# A Nanobody on the Helical Face of a Dehydratase

The surface this nanobody covers on 4a-hydroxytetrahydrobiopterin dehydratase from Ogataea is largely helical, with nonpolar side chains lying close to charged ones. The structures and outcomes described here come from computational prediction, and none has been measured.

Target sequence: MLKSKMTRLSFEEALQIKDQLRLHRWTLDPRNFLERKYTFQNFEDTWAFLTKVALRSHLGGHHPKITTLYNKVTIHLTTHDVQGLTQLDFKFAERFESYANRIGLKDFN

Starting nanobody: QLQLVESGGGLVQAGGSMRLSCAASRNTADFLVGWHRQAPGKQRELVAKIFDGDTDYADSVKGRFTISRDNTKNTVYLQMNSLKVEDTAVYYCAAFDFSNLKFYWGQGTQVTVSS

Residues are numbered sequentially along each chain, without an antibody numbering scheme. At the start, the binder's CDR3 loop lays F96, F98, L101 and F103 over a patch that includes target I17, L21 and F90. In CDR2, binder F51 rests on target K91, E94 and R95, while binder K49, D52 and D54 form salt bridges. Each mutant is built on the best design so far, called the template, and compared with it. Mutations always refer to the binder.

## The surface around target L21 and E94

F98D, in CDR3, is predicted to weaken affinity for the target greatly. The template's phenylalanine lies against target F90, K91 and E94, where it can meet both another ring and the hydrocarbon stems of charged side chains. Aspartate would remove that cover and bring a negative charge near a glutamate. This is an inference, since the mutant cannot be placed reliably on the target.

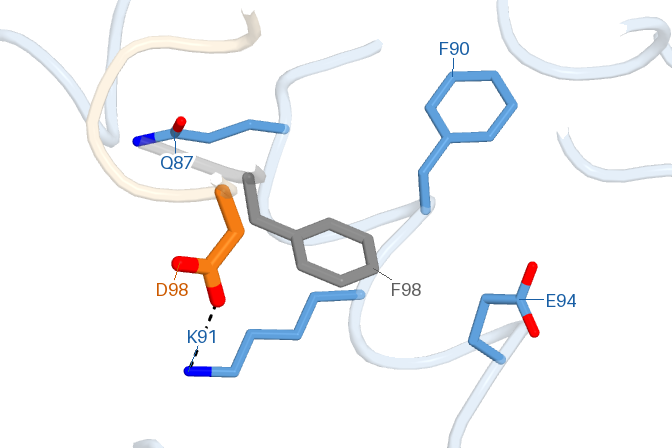
F98D beside target Q87, F90, K91 and E94, with the old side chain in gray, the new one in orange and target residues in blue. Each close-up shows one of several predicted models, with close polar atoms joined by dashes; the text goes by what most predictions agree on, which may be fewer bonds.

Given K49Y in CDR2, the model expects diminished binding. The lysine forms a salt bridge with target E94 and a hydrogen bond to the backbone of target L21. Tyrosine is bulkier and uncharged, and the nanobody adopts a different pose, with the new ring against target L55. The lysine probably helps set the binder's orientation, and it stays.

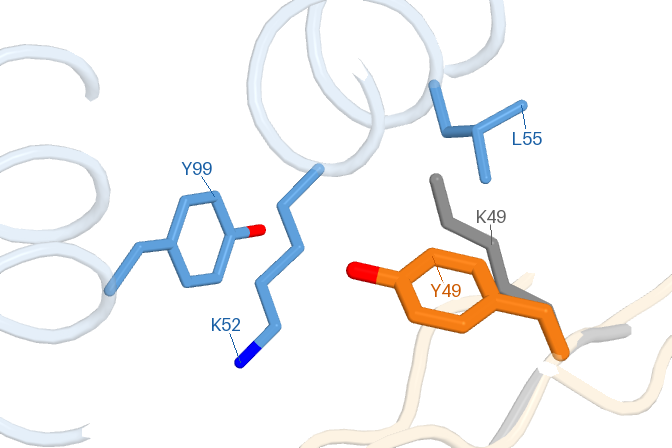
K49Y near target K52, L55 and Y99, with the old binder laid onto the new pose.

Under F103L in CDR3, predicted affinity goes up. The phenylalanine touches target Q20 and L21, whereas the leucine finds no consistent partner. The gains appear elsewhere: binder F98 reaches target L21, and binder D30 forms a salt bridge with target K91. A smaller nonpolar residue may let its neighbors settle more closely. This mutant becomes the template.

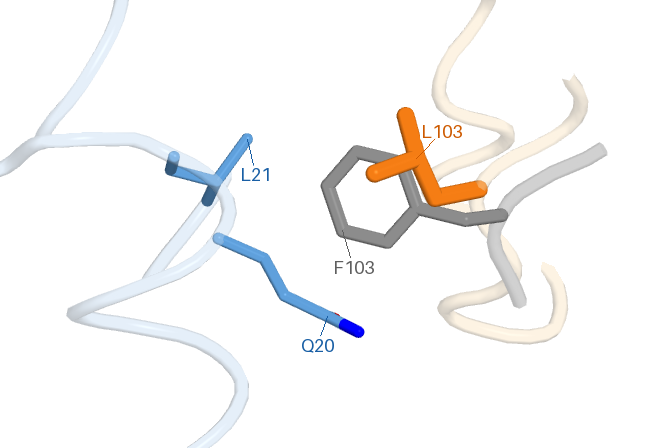
F103L beside target Q20 and L21.

## CDR2 and the basic patch around target R95

Against the target, D52K makes for a far worse binder in the prediction. The aspartate pairs with target R56 and R95, and with lysine in its place no dependable bound arrangement emerges. Repulsion between the new positive charge and these arginines is the likely cause.

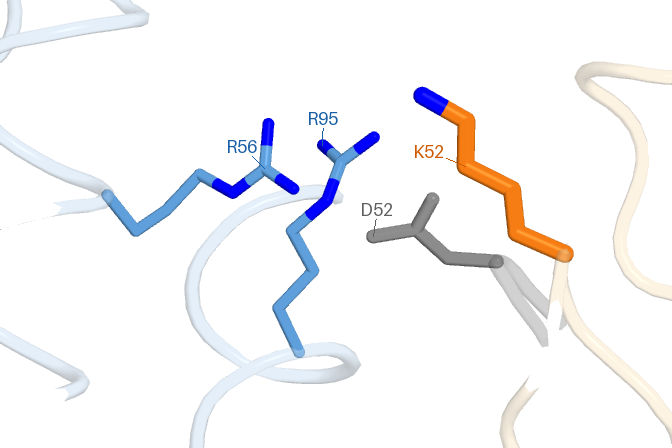
D52K near target R56 and R95, with the mutant laid onto the template's pose.

For T55N, computed binding is steady. The threonine only grazes target N101 and R102. In the mutant, the backbone at this position hydrogen bonds to target N101, which also gains a bond from binder D54, but binder D52 loses its salt bridge to target R56. These changes may offset each other, and the template keeps threonine.

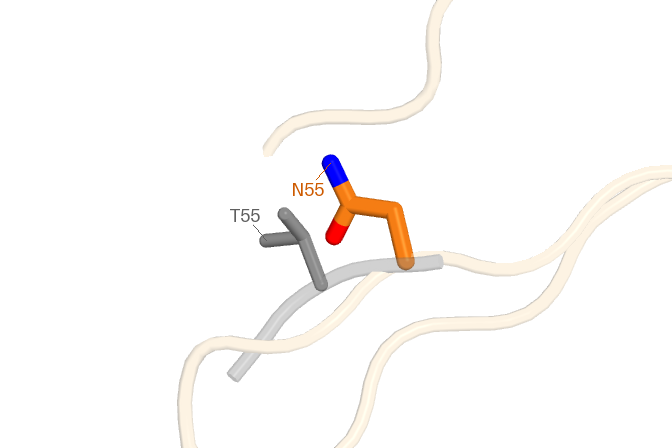
T55N, with no target residue close enough to be drawn.

F51L leaves predicted affinity about as it is. The ring spans target K91, E94 and R95, while leucine reaches only K91. The salt bridges from binder D30 to target K91 and from binder D52 to target R56 also disappear. The contacts do not explain why these losses cost so little. The mutation is not carried forward.

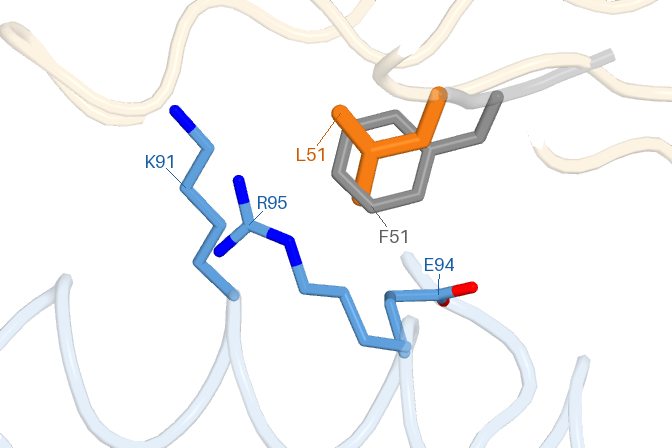
F51L beside target K91, E94 and R95.

## Along the target helix from Q87 to N101

Given S99A in CDR3, the model expects improved binding. Serine and alanine alike merely brush target Q87. Elsewhere, binder L103 comes to rest on target Q20, and binder D30 loses its salt bridge to target K91. Alanine may favor a suitable loop shape, but the contacts offer no clear explanation. S99A joins F103L in the template.

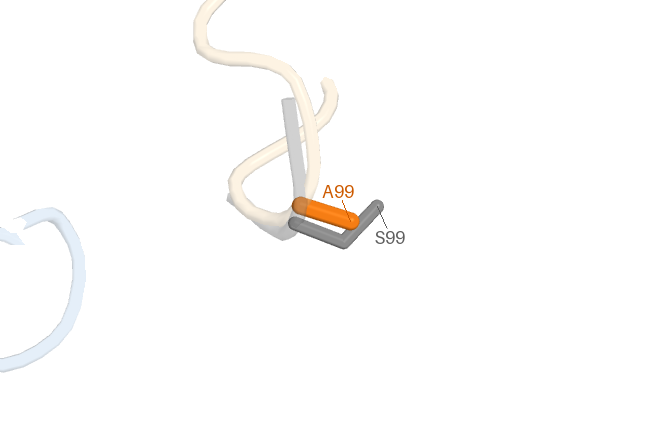
S99A, with no target residue near enough to appear.

Under D52Q, modelled affinity goes down. The aspartate's salt bridges with target R56 and R95 give way to a hydrogen bond from glutamine to R95. A neutral amide can still accept a bond from arginine, but this apparently does not repay the loss of charge attraction. Aspartate is retained.

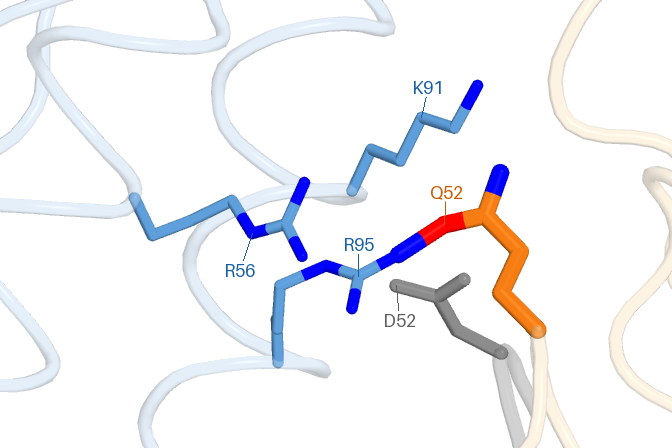
D52Q among target R56, K91 and R95.

Against the target, D56L in CDR2 is predicted to make for a better binder. The aspartate hydrogen bonds to target N101, whereas leucine nestles against target E97, S98 and N101. Hydrogen bonds form around it, from the backbone of binder T55 to target S98, from the backbone of binder Y57 to target N101, and from binder K62 to the backbone of that same asparagine. Some packing is given up: binder L46 on target R22, binder F51 on target E94, and binder D54 on target S98.

Polar residues still have carbon surfaces to cover. Leucine plausibly fits these while removing a negative charge near target E97, letting the loop draw close. D56L enters the template.

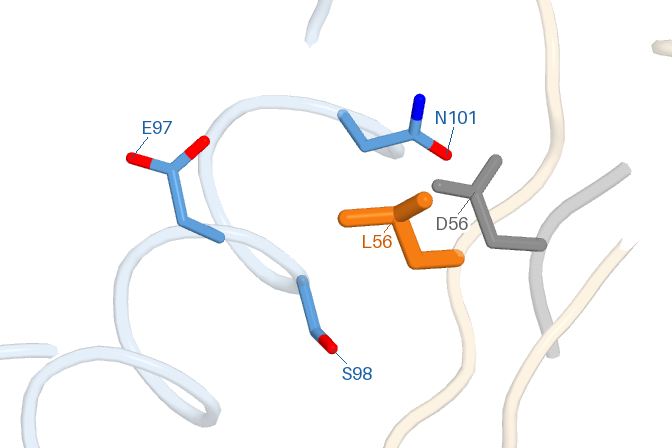
D56L beside target E97, S98 and N101.

For T55P, predicted binding is steady. The backbone hydrogen bond to target S98 is lost, and proline, which has no amide hydrogen to donate, makes only glancing contact with target S98 and N101. In possible compensation, binder D54 lies against target R102 and forms a salt bridge with it, and the backbone of binder R44 bonds to target R22. The template is unchanged.

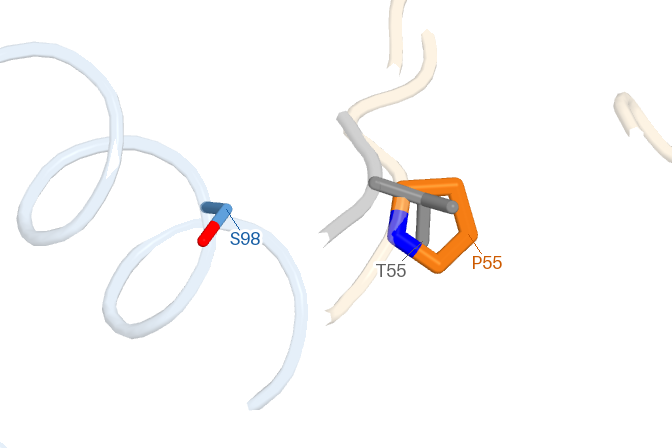
T55P beside target S98.

L56I weakens the computed affinity. Isoleucine still touches target S98 and N101 but misses E97, and the hydrogen bonds from binder T55, Y57 and K62 are lost. Renewed contacts of binder F51 with target E94 and of binder D54 with target S98 and R102 do not make up the difference. Because the isomers are similarly nonpolar, shape is the likely issue: branching next to the backbone may hinder the loop's approach. Leucine stays.

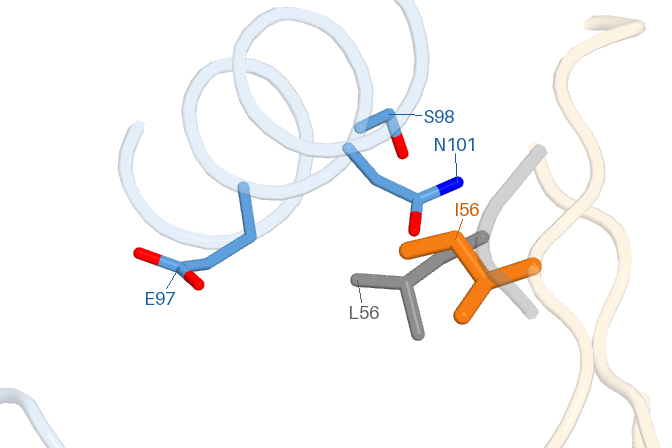
L56I beside target E97, S98 and N101.

## CDR3 over target I17, L21 and F90

Given F98L, the model expects greatly diminished binding. In this template the ring contacts target L21, F90 and K91, bridging segments far apart in sequence. With leucine, the nanobody has no convincing placement. Nonpolar character alone seems insufficient here, and the site probably needs the reach and flat face of the ring.

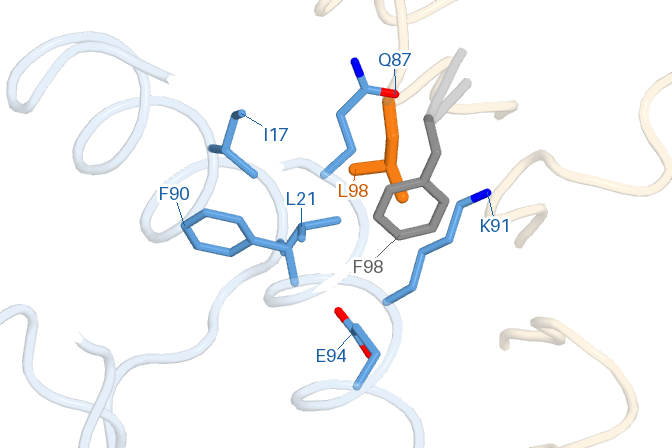
F98L among target I17, L21, Q87, F90, K91 and E94.

Under L101I, predicted affinity holds steady. Isoleucine preserves the leucine's contact with target I17 and also reaches target Q87, which gains a hydrogen bond with the backbone of binder F98. This site appears less sensitive to branching than binder position 56. The added contacts bring no clear benefit, so the template keeps leucine.

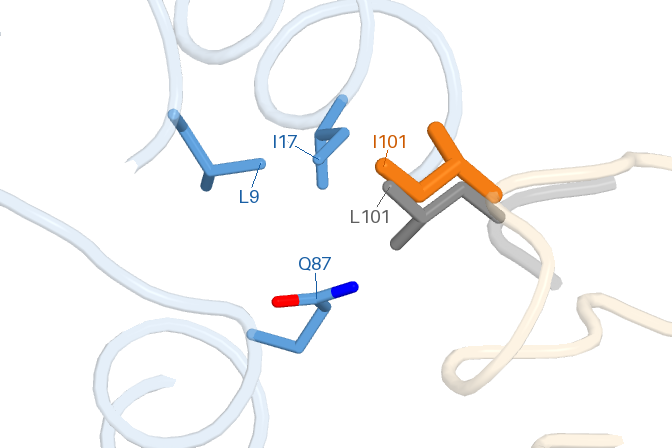
L101I near target L9, I17 and Q87.

## The charged neighbors, target E94 and R95

Against the target, K49Y on the current template makes for a far worse binder in the model. The salt bridge to target E94 is removed, and this time no credible alternative pose appears. Both tests of this mutation suggest that an aromatic ring cannot stand in for the flexible, positively charged lysine.

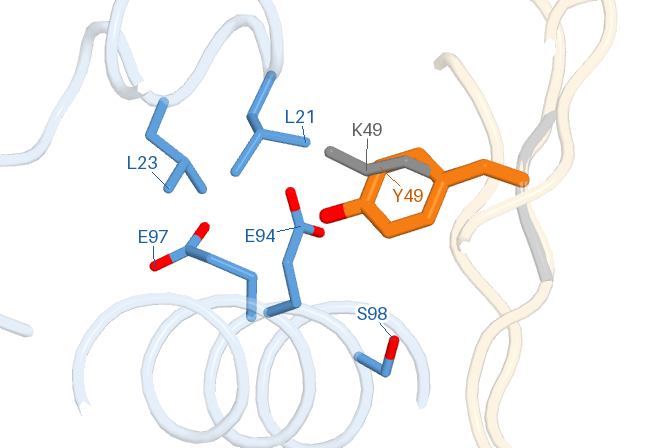
K49Y near target L21, L23, E94, E97 and S98, with the mutant laid onto the template's pose.

For D52Y, modelled binding is steady. In this template the aspartate lies against target R95 and forms a salt bridge with it, while tyrosine keeps only the packing. An aromatic face can interact favorably with arginine, which may compensate for the missing charge in a way glutamine does not, although those mutants come from different templates. Aspartate remains.

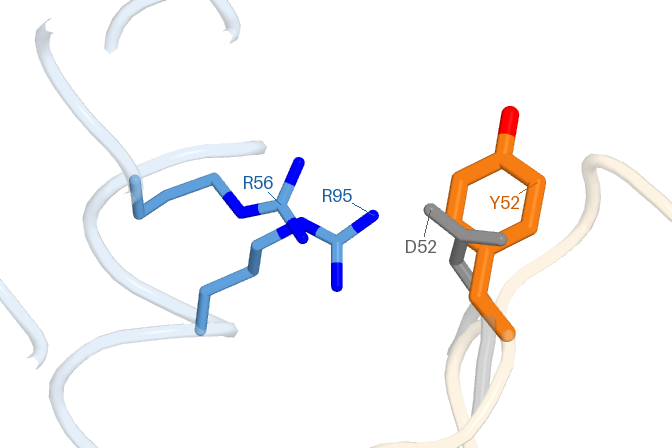
D52Y beside target R56 and R95.

## CDR3 between target Q20 and K91

F98D, repeated on the current template, greatly weakens predicted affinity. The ring that covers target L21, F90 and K91 is gone, and again the complex cannot be modelled with confidence. The mutations accumulated elsewhere apparently do not relieve the dependence on this phenylalanine.

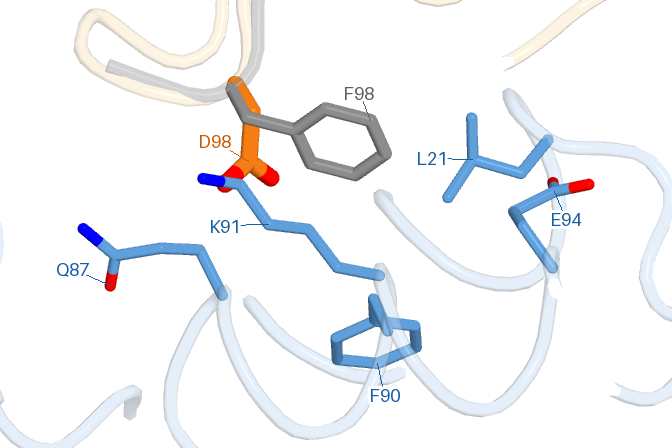
F98D near target L21, Q87, F90, K91 and E94, with the mutant laid onto the template's pose.

Given L103D, the model expects sharply diminished binding. Leucine rests on target Q20, but aspartate makes no lasting contact. The pose shifts, and binder framework residue H36 loses its packing against target R22. Since going from phenylalanine to leucine is favorable here, the trouble is probably the charge and lost nonpolar surface more than size alone. The mutation is discarded.

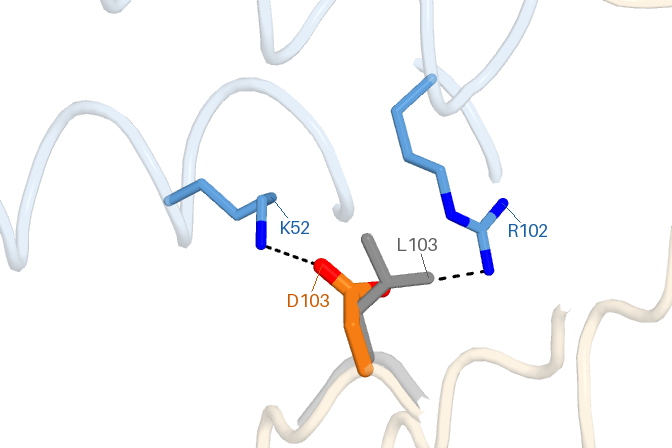
L103D with target K52 and R102, showing the old binder laid onto the new pose.

## The interface as a whole

The best design is D56L+S99A+F103L. It is predicted to bind far better than the starting nanobody, and its interface is modelled with confidence.

Final nanobody: QLQLVESGGGLVQAGGSMRLSCAASRNTADFLVGWHRQAPGKQRELVAKIFDGDTLYADSVKGRFTISRDNTKNTVYLQMNSLKVEDTAVYYCAAFDFANLKLYWGQGTQVTVSS

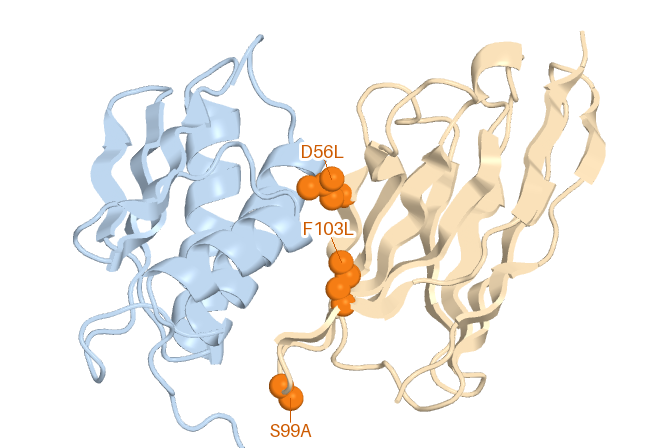
The final complex, with the target in pale blue, the binder in pale orange and the side chains of D56L+S99A+F103L as orange spheres.

The predictions favor a nonpolar CDR3 built around phenylalanine at binder position 98, seated on target L21, F90 and K91. Binder F96 and either leucine or isoleucine at 101 cover target I17. In the same loop, leucine is preferred to phenylalanine at 103, and alanine to serine at 99, though the reasons are less certain.

In CDR2, they favor lysine at binder position 49, facing target E94, and leucine at binder position 56, lying on target E97, S98 and N101 with backbone hydrogen bonds on either side. Binder position 52 needs a suitable partner for target R95, with aspartate and tyrosine serving about equally. Binder positions 51 and 55 tolerate the replacements tried.

The binder changes to avoid, according to the predictions, are aspartate at 98 or 103, leucine at 98, tyrosine at 49, lysine or glutamine at 52, and isoleucine or a return to aspartate at 56. This surface appears to reward well-shaped nonpolar side chains along its helices and compatible partners opposite its charged residues.